# Minibinder variants against a WbuC cupin

The target was a bacterial cupin fold metalloprotein of the WbuC family: MKPPIQIITSTLLDELENRARDSARQRTNHNFHATFEENPNRFLNVMVRGTYVTPHRHTTPPKSESFVVLRGQLLFITFDDQGDLKTVTRLSASDNYGIDIGPGIWHSIIVESETAICFEVKPGPYAPASDKDFAPWAPREGEVGCEAYANEVYTRALKYFT

The starting design was an 80-residue minibinder: MARYERYKAEDKSGKVYTLIMGAKDENPKKIDVFWSPDPQGDLSEAVDLESREQARELVKQLQEKKVAIDDVPEFIEKFL

This is the structural model for those sequences.
Amino acid sequence: MKPPIQIITSTLLDELENRARDSARQRTNHNFHATFEENPNRFLNVMVRGTYVTPHRHTTPPKSESFVVLRGQLLFITFDDQGDLKTVTRLSASDNYGIDIGPGIWHSIIVESETAICFEVKPGPYAPASDKDFAPWAPREGEVGCEAYANEVYTRALKYFT
Amino acid sequence: MARYERYKAEDKSGKVYTLIMGAKDENPKKIDVFWSPDPQGDLSEAVDLESREQARELVKQLQEKKVAIDDVPEFIEKFL
């Protein structure tokens, strides 16, 4: 059972970063919602450089999402329907602090710092099976080719700054 | 290269969730089990286990006892 008041402390963040570093997925969540039926779902997304976030969007049901960076630095990347990059935004704990996206936007994250932590909010209740559309142009998490794809995307994304 | 094994778990009311067992290439002695309402592991939390055998036993017990996803953390505390 989750306490009614939950505090984000540096001790918690340090522990979560260590867990993420040891994780096979190179990331882990810390969920504040006691059940996935709560609205909204609120959680920490704790990531290590190299973690693969499959490009995805939310259309059925449509969901807006908010991201605020508490530690580290990452690229937040949006795509068009063909998989070409539409926007690239560097987020960090110092500037730009976060991003809010409406439903139906193809997006992914690439971590630039050794670790990064986002506080995320999205609507509940969580409905498995229909929550995400995964990008048909990208490999799914766990498939061969994820690292090569992520590196190619990162290279394209860097050109948006130079 | 991380290798993932995905399992389906179901509680007594028929609600389904995903269990993911994985080992990290550079630390092959570390075995994680993640639990998530999402087939691809979104919103997942995890526990580190001492062996693949222990991880498989945890997954087996969660499946057999039809542990609800919201009860997984408490079940793990008793399991360890």

The site included the target's polar stretch from Arg19 to Gln26, strand residues Asn29, Asn31 and Asn41, and the aromatics Phe36, Phe43, Tyr126 and Phe134. The binder met much of it with the loop running from Pro37 to Ser44. Nothing was tested at the bench: all structures and effects on binding were computed. Each design was compared with the baseline, the best design up to that point. Mutations came in pairs, so explanations that single one out are inferences.

## The binder's central loop and flanking strands

Proline 37 to alanine, with glutamate 45 to aspartate, was predicted to be harmful. Pro37 had rested against target Phe36 and Tyr126, while Glu45 had reached target Asn29 and Asn31. The smaller side chains may have fallen short, but the complex could not be modelled reliably.

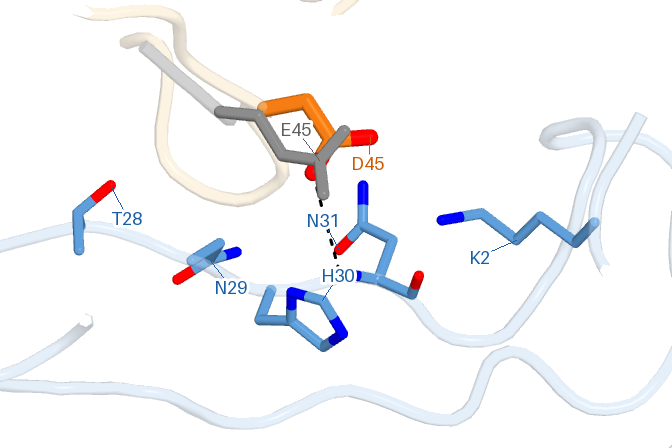
Glutamate 45 to aspartate near target Asn29 and Asn31, with the old side chain gray, the new one orange and target residues blue. Here and below, any dashes link polar atoms that lie close in one sampled model; the text goes by what most predictions agree on, which may be fewer bonds.

Phenylalanine 34 to tyrosine and proline 37 to aspartate came out behind in the prediction. Phe34 had lain against target Arg25. The new placement was uncertain, though a carboxylate at binder position 37 would plausibly suit its aromatic neighbours poorly.

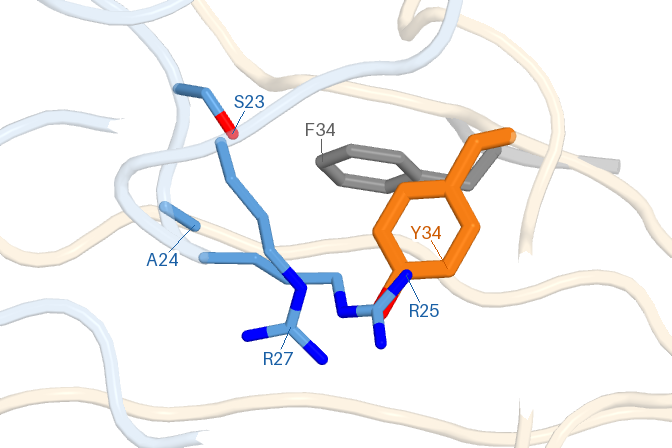
Phenylalanine 34 to tyrosine, overlaid on the earlier pose beside target Ala24 and Arg25.

Changing lysine 24 to leucine and phenylalanine 34 to lysine was expected to reduce affinity. No dependable pose emerged. Leucine could not reproduce Lys24's hydrogen bond to the backbone of target Arg21, and Lys34 may have been repelled by target Arg25.

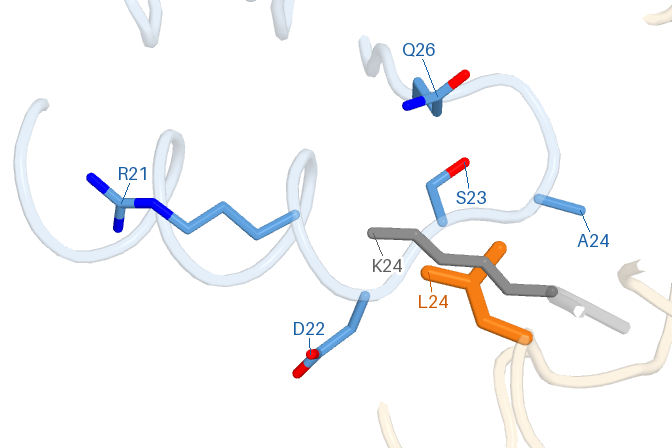
Lysine 24 to leucine near target Arg21, Asp22 and Ser23.

## The acidic edges at target Asp22 and Glu37

Aspartate 25 to arginine, with aspartate 70 to asparagine, came out far ahead in the prediction and became the baseline. Asp25 had lacked a steady partner, whereas binder Arg25 hydrogen-bonded through its backbone to target Asp22 and lay along Asp22, Ser23 and Gln26. Asn70 kept the contact with target Thr35 and added hydrogen bonds to Glu37 and the Phe36 backbone. Both mutations removed negative charge near target acids, which probably helped.

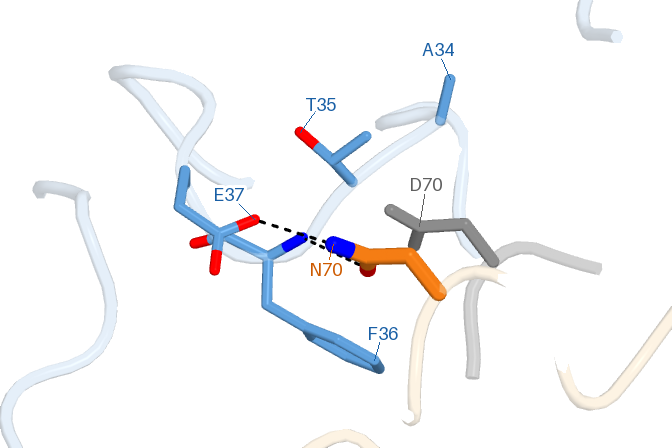
Aspartate 70 to asparagine beside target Thr35, Phe36 and Glu37.

Arginine 25 to glutamate plus glutamate 45 to glutamine was expected to reduce affinity sharply. Glu45 had touched target Asn31. The variant had no reliable pose, but replacing the arginine with an acid beside target Asp22 was a likely cost.

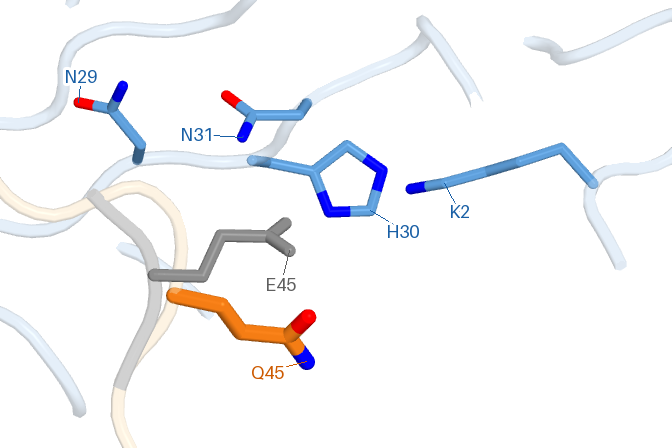
Glutamate 45 to glutamine, overlaid on the earlier pose near target Asn29 and Asn31.

Arginine 3 to methionine and glutamate 26 to serine were predicted to be harmless, with no gain to carry forward. Binder position 3 hardly engaged the target in either form. Ser26 replaced a like-charge pairing with a hydrogen bond to target Asp22, a local improvement that the overall result did not reflect.

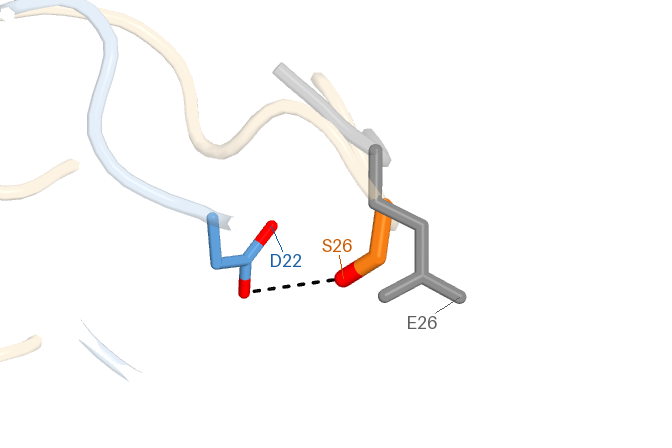
Glutamate 26 to serine next to target Asp22.

## The target's asparagines, histidines and aromatics

Tyrosine 4 to leucine, with leucine 43 to asparagine, was expected to enhance affinity, and both entered the baseline. Leu4 covered the same target residues as tyrosine: Ala24, Arg25, Glu141 and Gly142. Asn43 gave up leucine's packing on target Lys122 and Tyr126, stayed against Phe36 and Phe43, and hydrogen-bonded to Asn31, His33 and Asn41. A small amide appeared to suit this partly polar pocket.

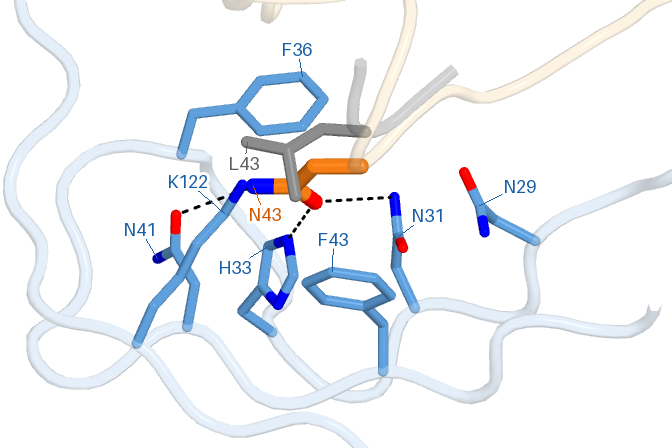
Leucine 43 to asparagine among target Asn31, His33, Phe36, Asn41 and Phe43.

Proline 37 to alanine and glutamine 40 to tyrosine came out level in the prediction, leaving the baseline unchanged. Ala37 kept target Tyr126 but lost Phe36. Tyr40 hydrogen-bonded to target His58 instead of His56, and packed against both and Phe134. Gains and losses may have cancelled.

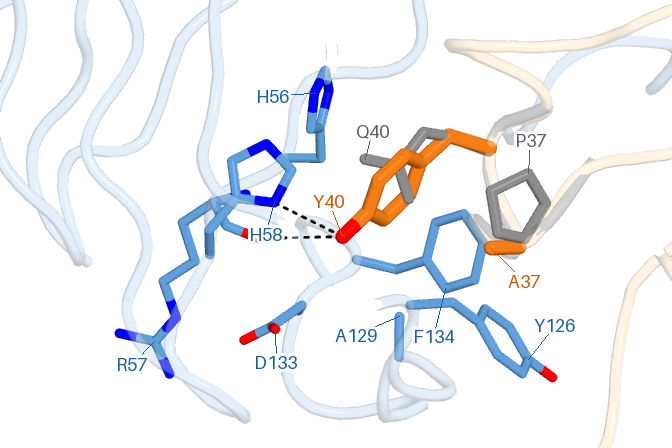
Glutamine 40 to tyrosine and proline 37 to alanine, with target His56, His58, Tyr126 and Phe134.

## Target Arg19 to Arg25 and neighbouring surfaces

The pairing of aspartate 32 to serine with aspartate 48 to lysine was predicted to be very harmful. Ser32 lost the hydrogen bond to the backbone of target Ala24, the binder shifted, and its Leu4 slipped off target Ala24 and Gly142. A new salt bridge from Lys48 to target Asp22 evidently did not compensate.

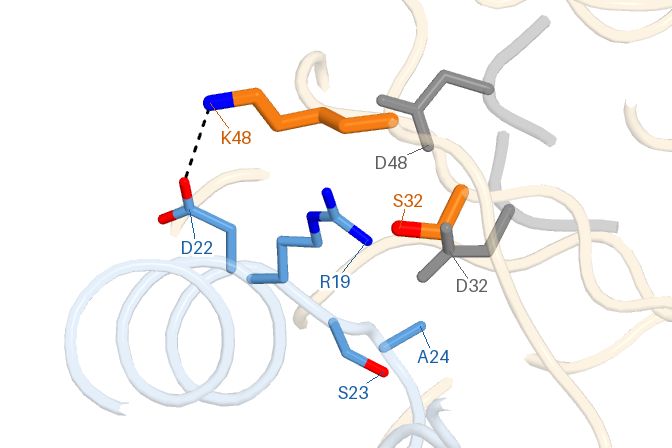
Aspartate 32 to serine and aspartate 48 to lysine near target Arg19, Asp22 and Ala24.

With arginine 25 to asparagine and asparagine 43 to glutamine, the design fell far behind in the prediction. It adopted a different pose, in which Asn25 only grazed target Asp22 and Gln43 left the asparagine pocket for target Thr54 and Phe134. The longer amide may not have fitted the original hydrogen-bond network.

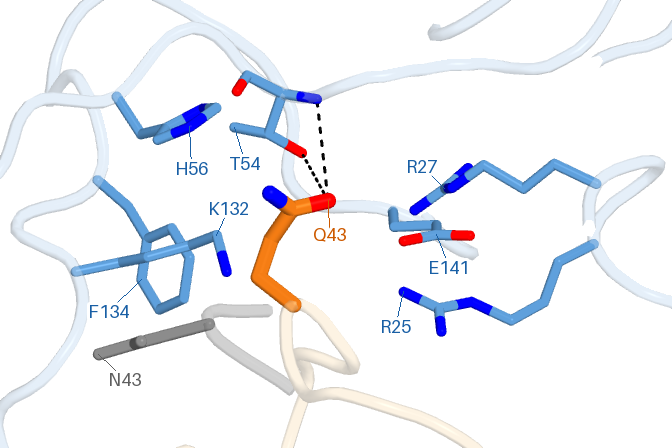
Asparagine 43 to glutamine near target Thr54 and Phe134, with the old binder overlaid on the new pose.

A large reduction in affinity was expected from leucine 4 to serine with alanine 23 to tyrosine. Ser4 surrendered nearly all of leucine's packing, retaining a faint touch on target Gly142. Tyr23, like alanine, merely brushed target Ala24, so its bulk seemed to offer nothing in return.

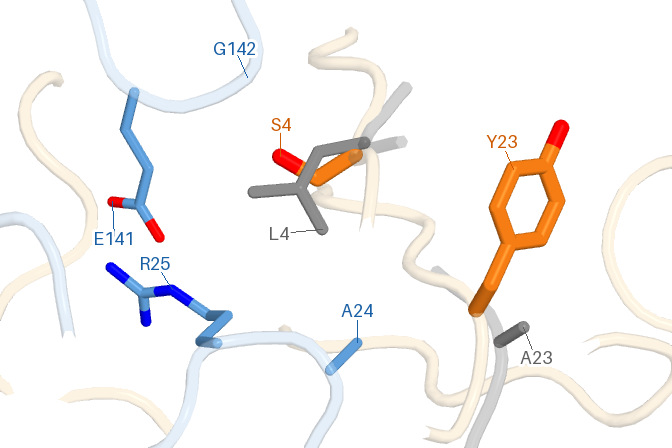
Leucine 4 to serine and alanine 23 to tyrosine beside target Ala24, Arg25, Glu141 and Gly142.

Glutamate 26 to lysine and aspartate 32 to glutamate were predicted to be helpful and were carried forward. Lys26 removed a like charge beside target Asp22 and settled against it. Glu32 kept the bond to the target Ala24 backbone and, presumably through its extra reach, added a salt bridge with Arg19 and a hydrogen bond to Ser23.

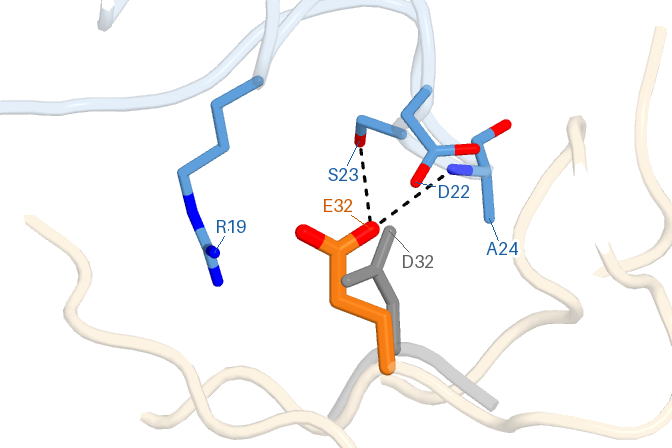
Aspartate 32 to glutamate with target Arg19, Ser23 and Ala24.

Tyrosine 17 to tryptophan, alongside lysine 24 to isoleucine, came out far behind in the prediction. Trp17 lost the hydrogen bond from its backbone to target Tyr126. Ile24 still touched target Asp22 but could not form lysine's salt bridge, and binder residues 25 and 26 also lost backbone bonds to that aspartate.

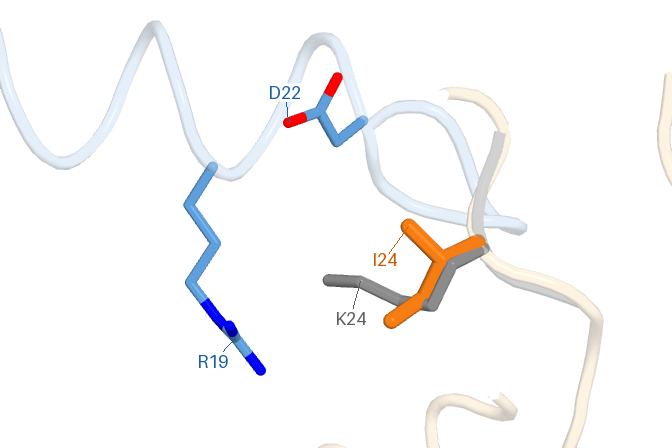
Lysine 24 to isoleucine near target Arg19 and Asp22.

Leucine 4 to tyrosine with proline 39 to valine was expected to leave affinity about the same, and neither was kept. Tyr4 matched leucine's packing and added a hydrogen bond to target Glu141. Val39 sat on target Ala129 and Phe134 as proline had, suggesting that either compact side chain could serve.

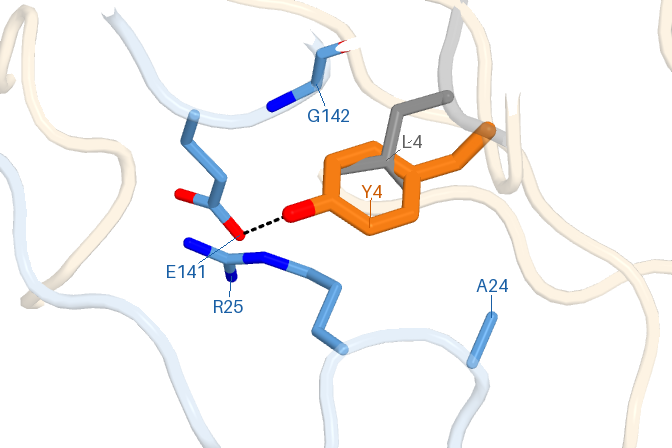
Leucine 4 to tyrosine against target Ala24, Arg25, Glu141 and Gly142.

Mutating glutamate 32 to lysine and serine 44 to proline was predicted to be severely harmful. The binder could not be placed with confidence. Lys32 would have brought a positive charge toward target Arg19, and proline lacked the hydroxyl and backbone NH of Ser44, which had bonded to target Asn29 and Asn31.

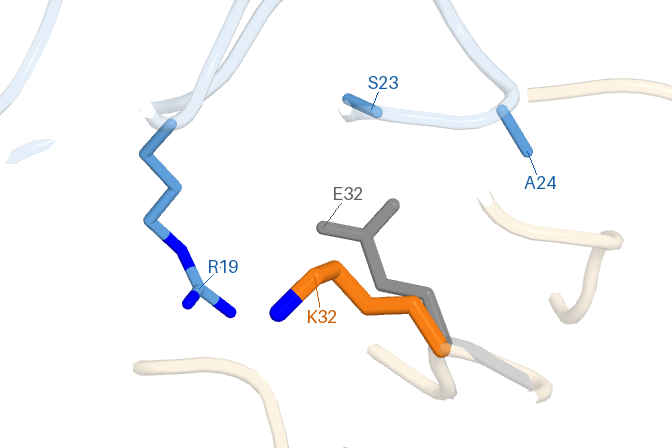
Glutamate 32 to lysine, overlaid on the earlier pose by target Arg19, Ser23 and Ala24.

Leucine 4 to tryptophan and arginine 25 to valine came out behind in the prediction. Trp4 retained leucine's partners. Val25 preserved the backbone bonds to target Asp22 but no longer reached Ser23 or Gln26, so arginine's length may have mattered as well as its charge.

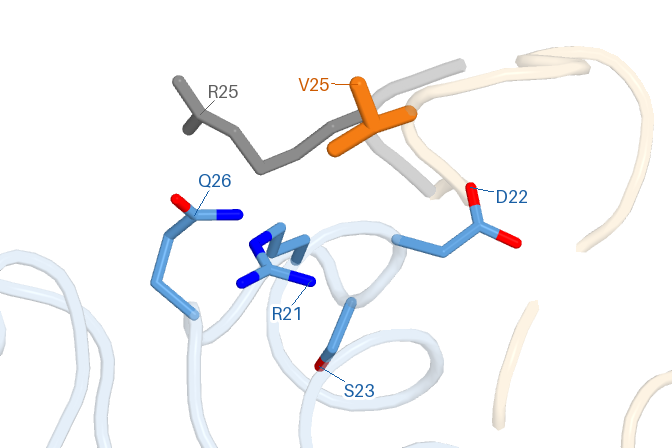
Arginine 25 to valine beside target Asp22, Ser23 and Gln26.

## The loop tip near target Lys122 and Phe134

Alanine 23 to asparagine plus glycine 41 to aspartate was expected to reduce affinity. Asn23 remained at the fringe of target Ala24. Asp41 gained a salt bridge with target Lys122, but approached Glu65 and lost glycine's backbone bond to target Arg25, apparently a poor exchange.

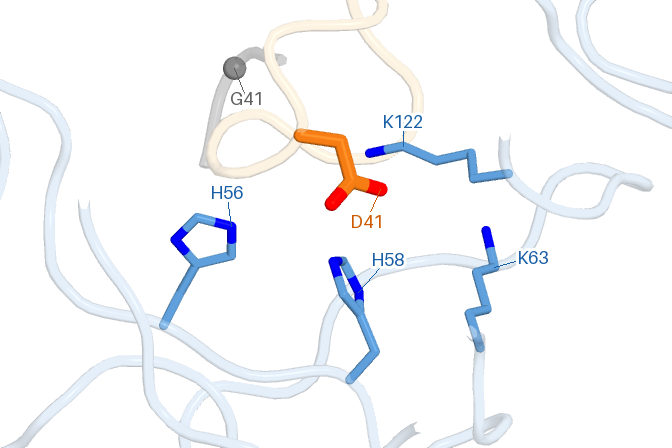
Glycine 41 to aspartate near target His56, His58 and Lys122, with the old binder overlaid on the new pose.

Alanine 23 to isoleucine, with proline 39 to tryptophan, was predicted to be harmful. Ile23 scarcely met target Ala24, much like alanine. Trp39 lost proline's seat on target Ala129 and Phe134, perhaps because its ring was too large, and binder Asp38 lost its salt bridge with target Lys122.

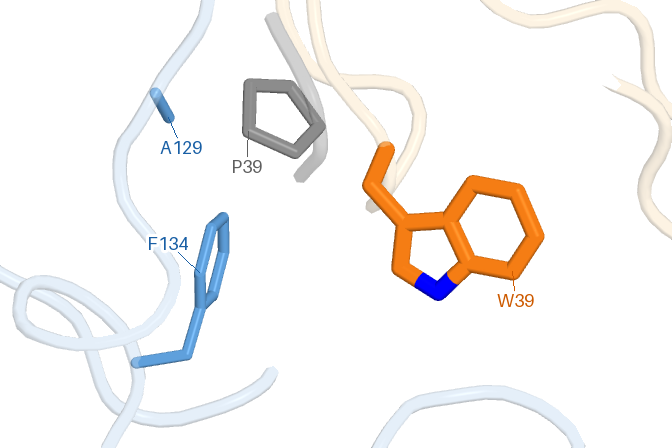
Proline 39 to tryptophan with target Ala129 and Phe134.

## The whole interface

The best design carried Leu4, Arg25, Lys26, Glu32, Asn43 and Asn70. It came out far ahead of the start in the prediction, with a confidently modelled interface.

Its sequence was: MARLERYKAEDKSGKVYTLIMGAKRKNPKKIEVFWSPDPQGDNSEAVDLESREQARELVKQLQEKKVAINDVPEFIEKFL

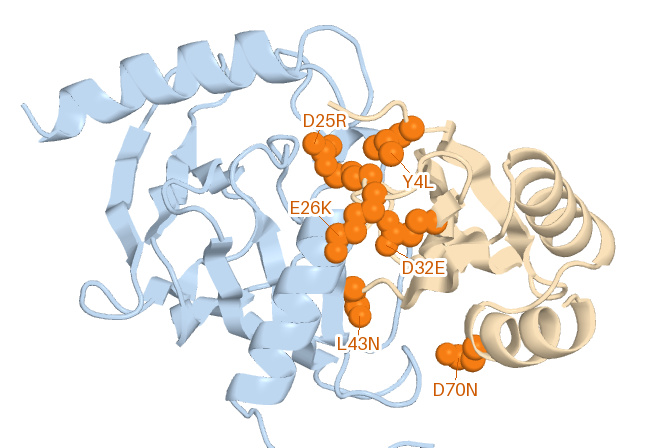
The final complex, with the target pale blue, the binder pale orange and side chains that differ from the start as orange spheres.

Around target Asp22, the predictions favored a basic binder loop of Lys24, Arg25 and Lys26, with Glu32 supplying an acid long enough to reach target Arg19. They favored small amides at binder positions 43 and 70, facing the asparagine pocket and target Glu37 respectively. Packing was best served by leucine or tyrosine at binder position 4 and a compact residue at 39, with Phe34, Gly41 and Ser44 retained.

Although no mutation was tested alone, the predictions argued against an acid at binder position 25, an aliphatic residue at 24, serine or lysine at 32, serine at 4, and anything larger than alanine at 23. In the central loop, they disfavored aspartate at 37 or 41, tryptophan at 39, glutamine at 43 and proline at 44.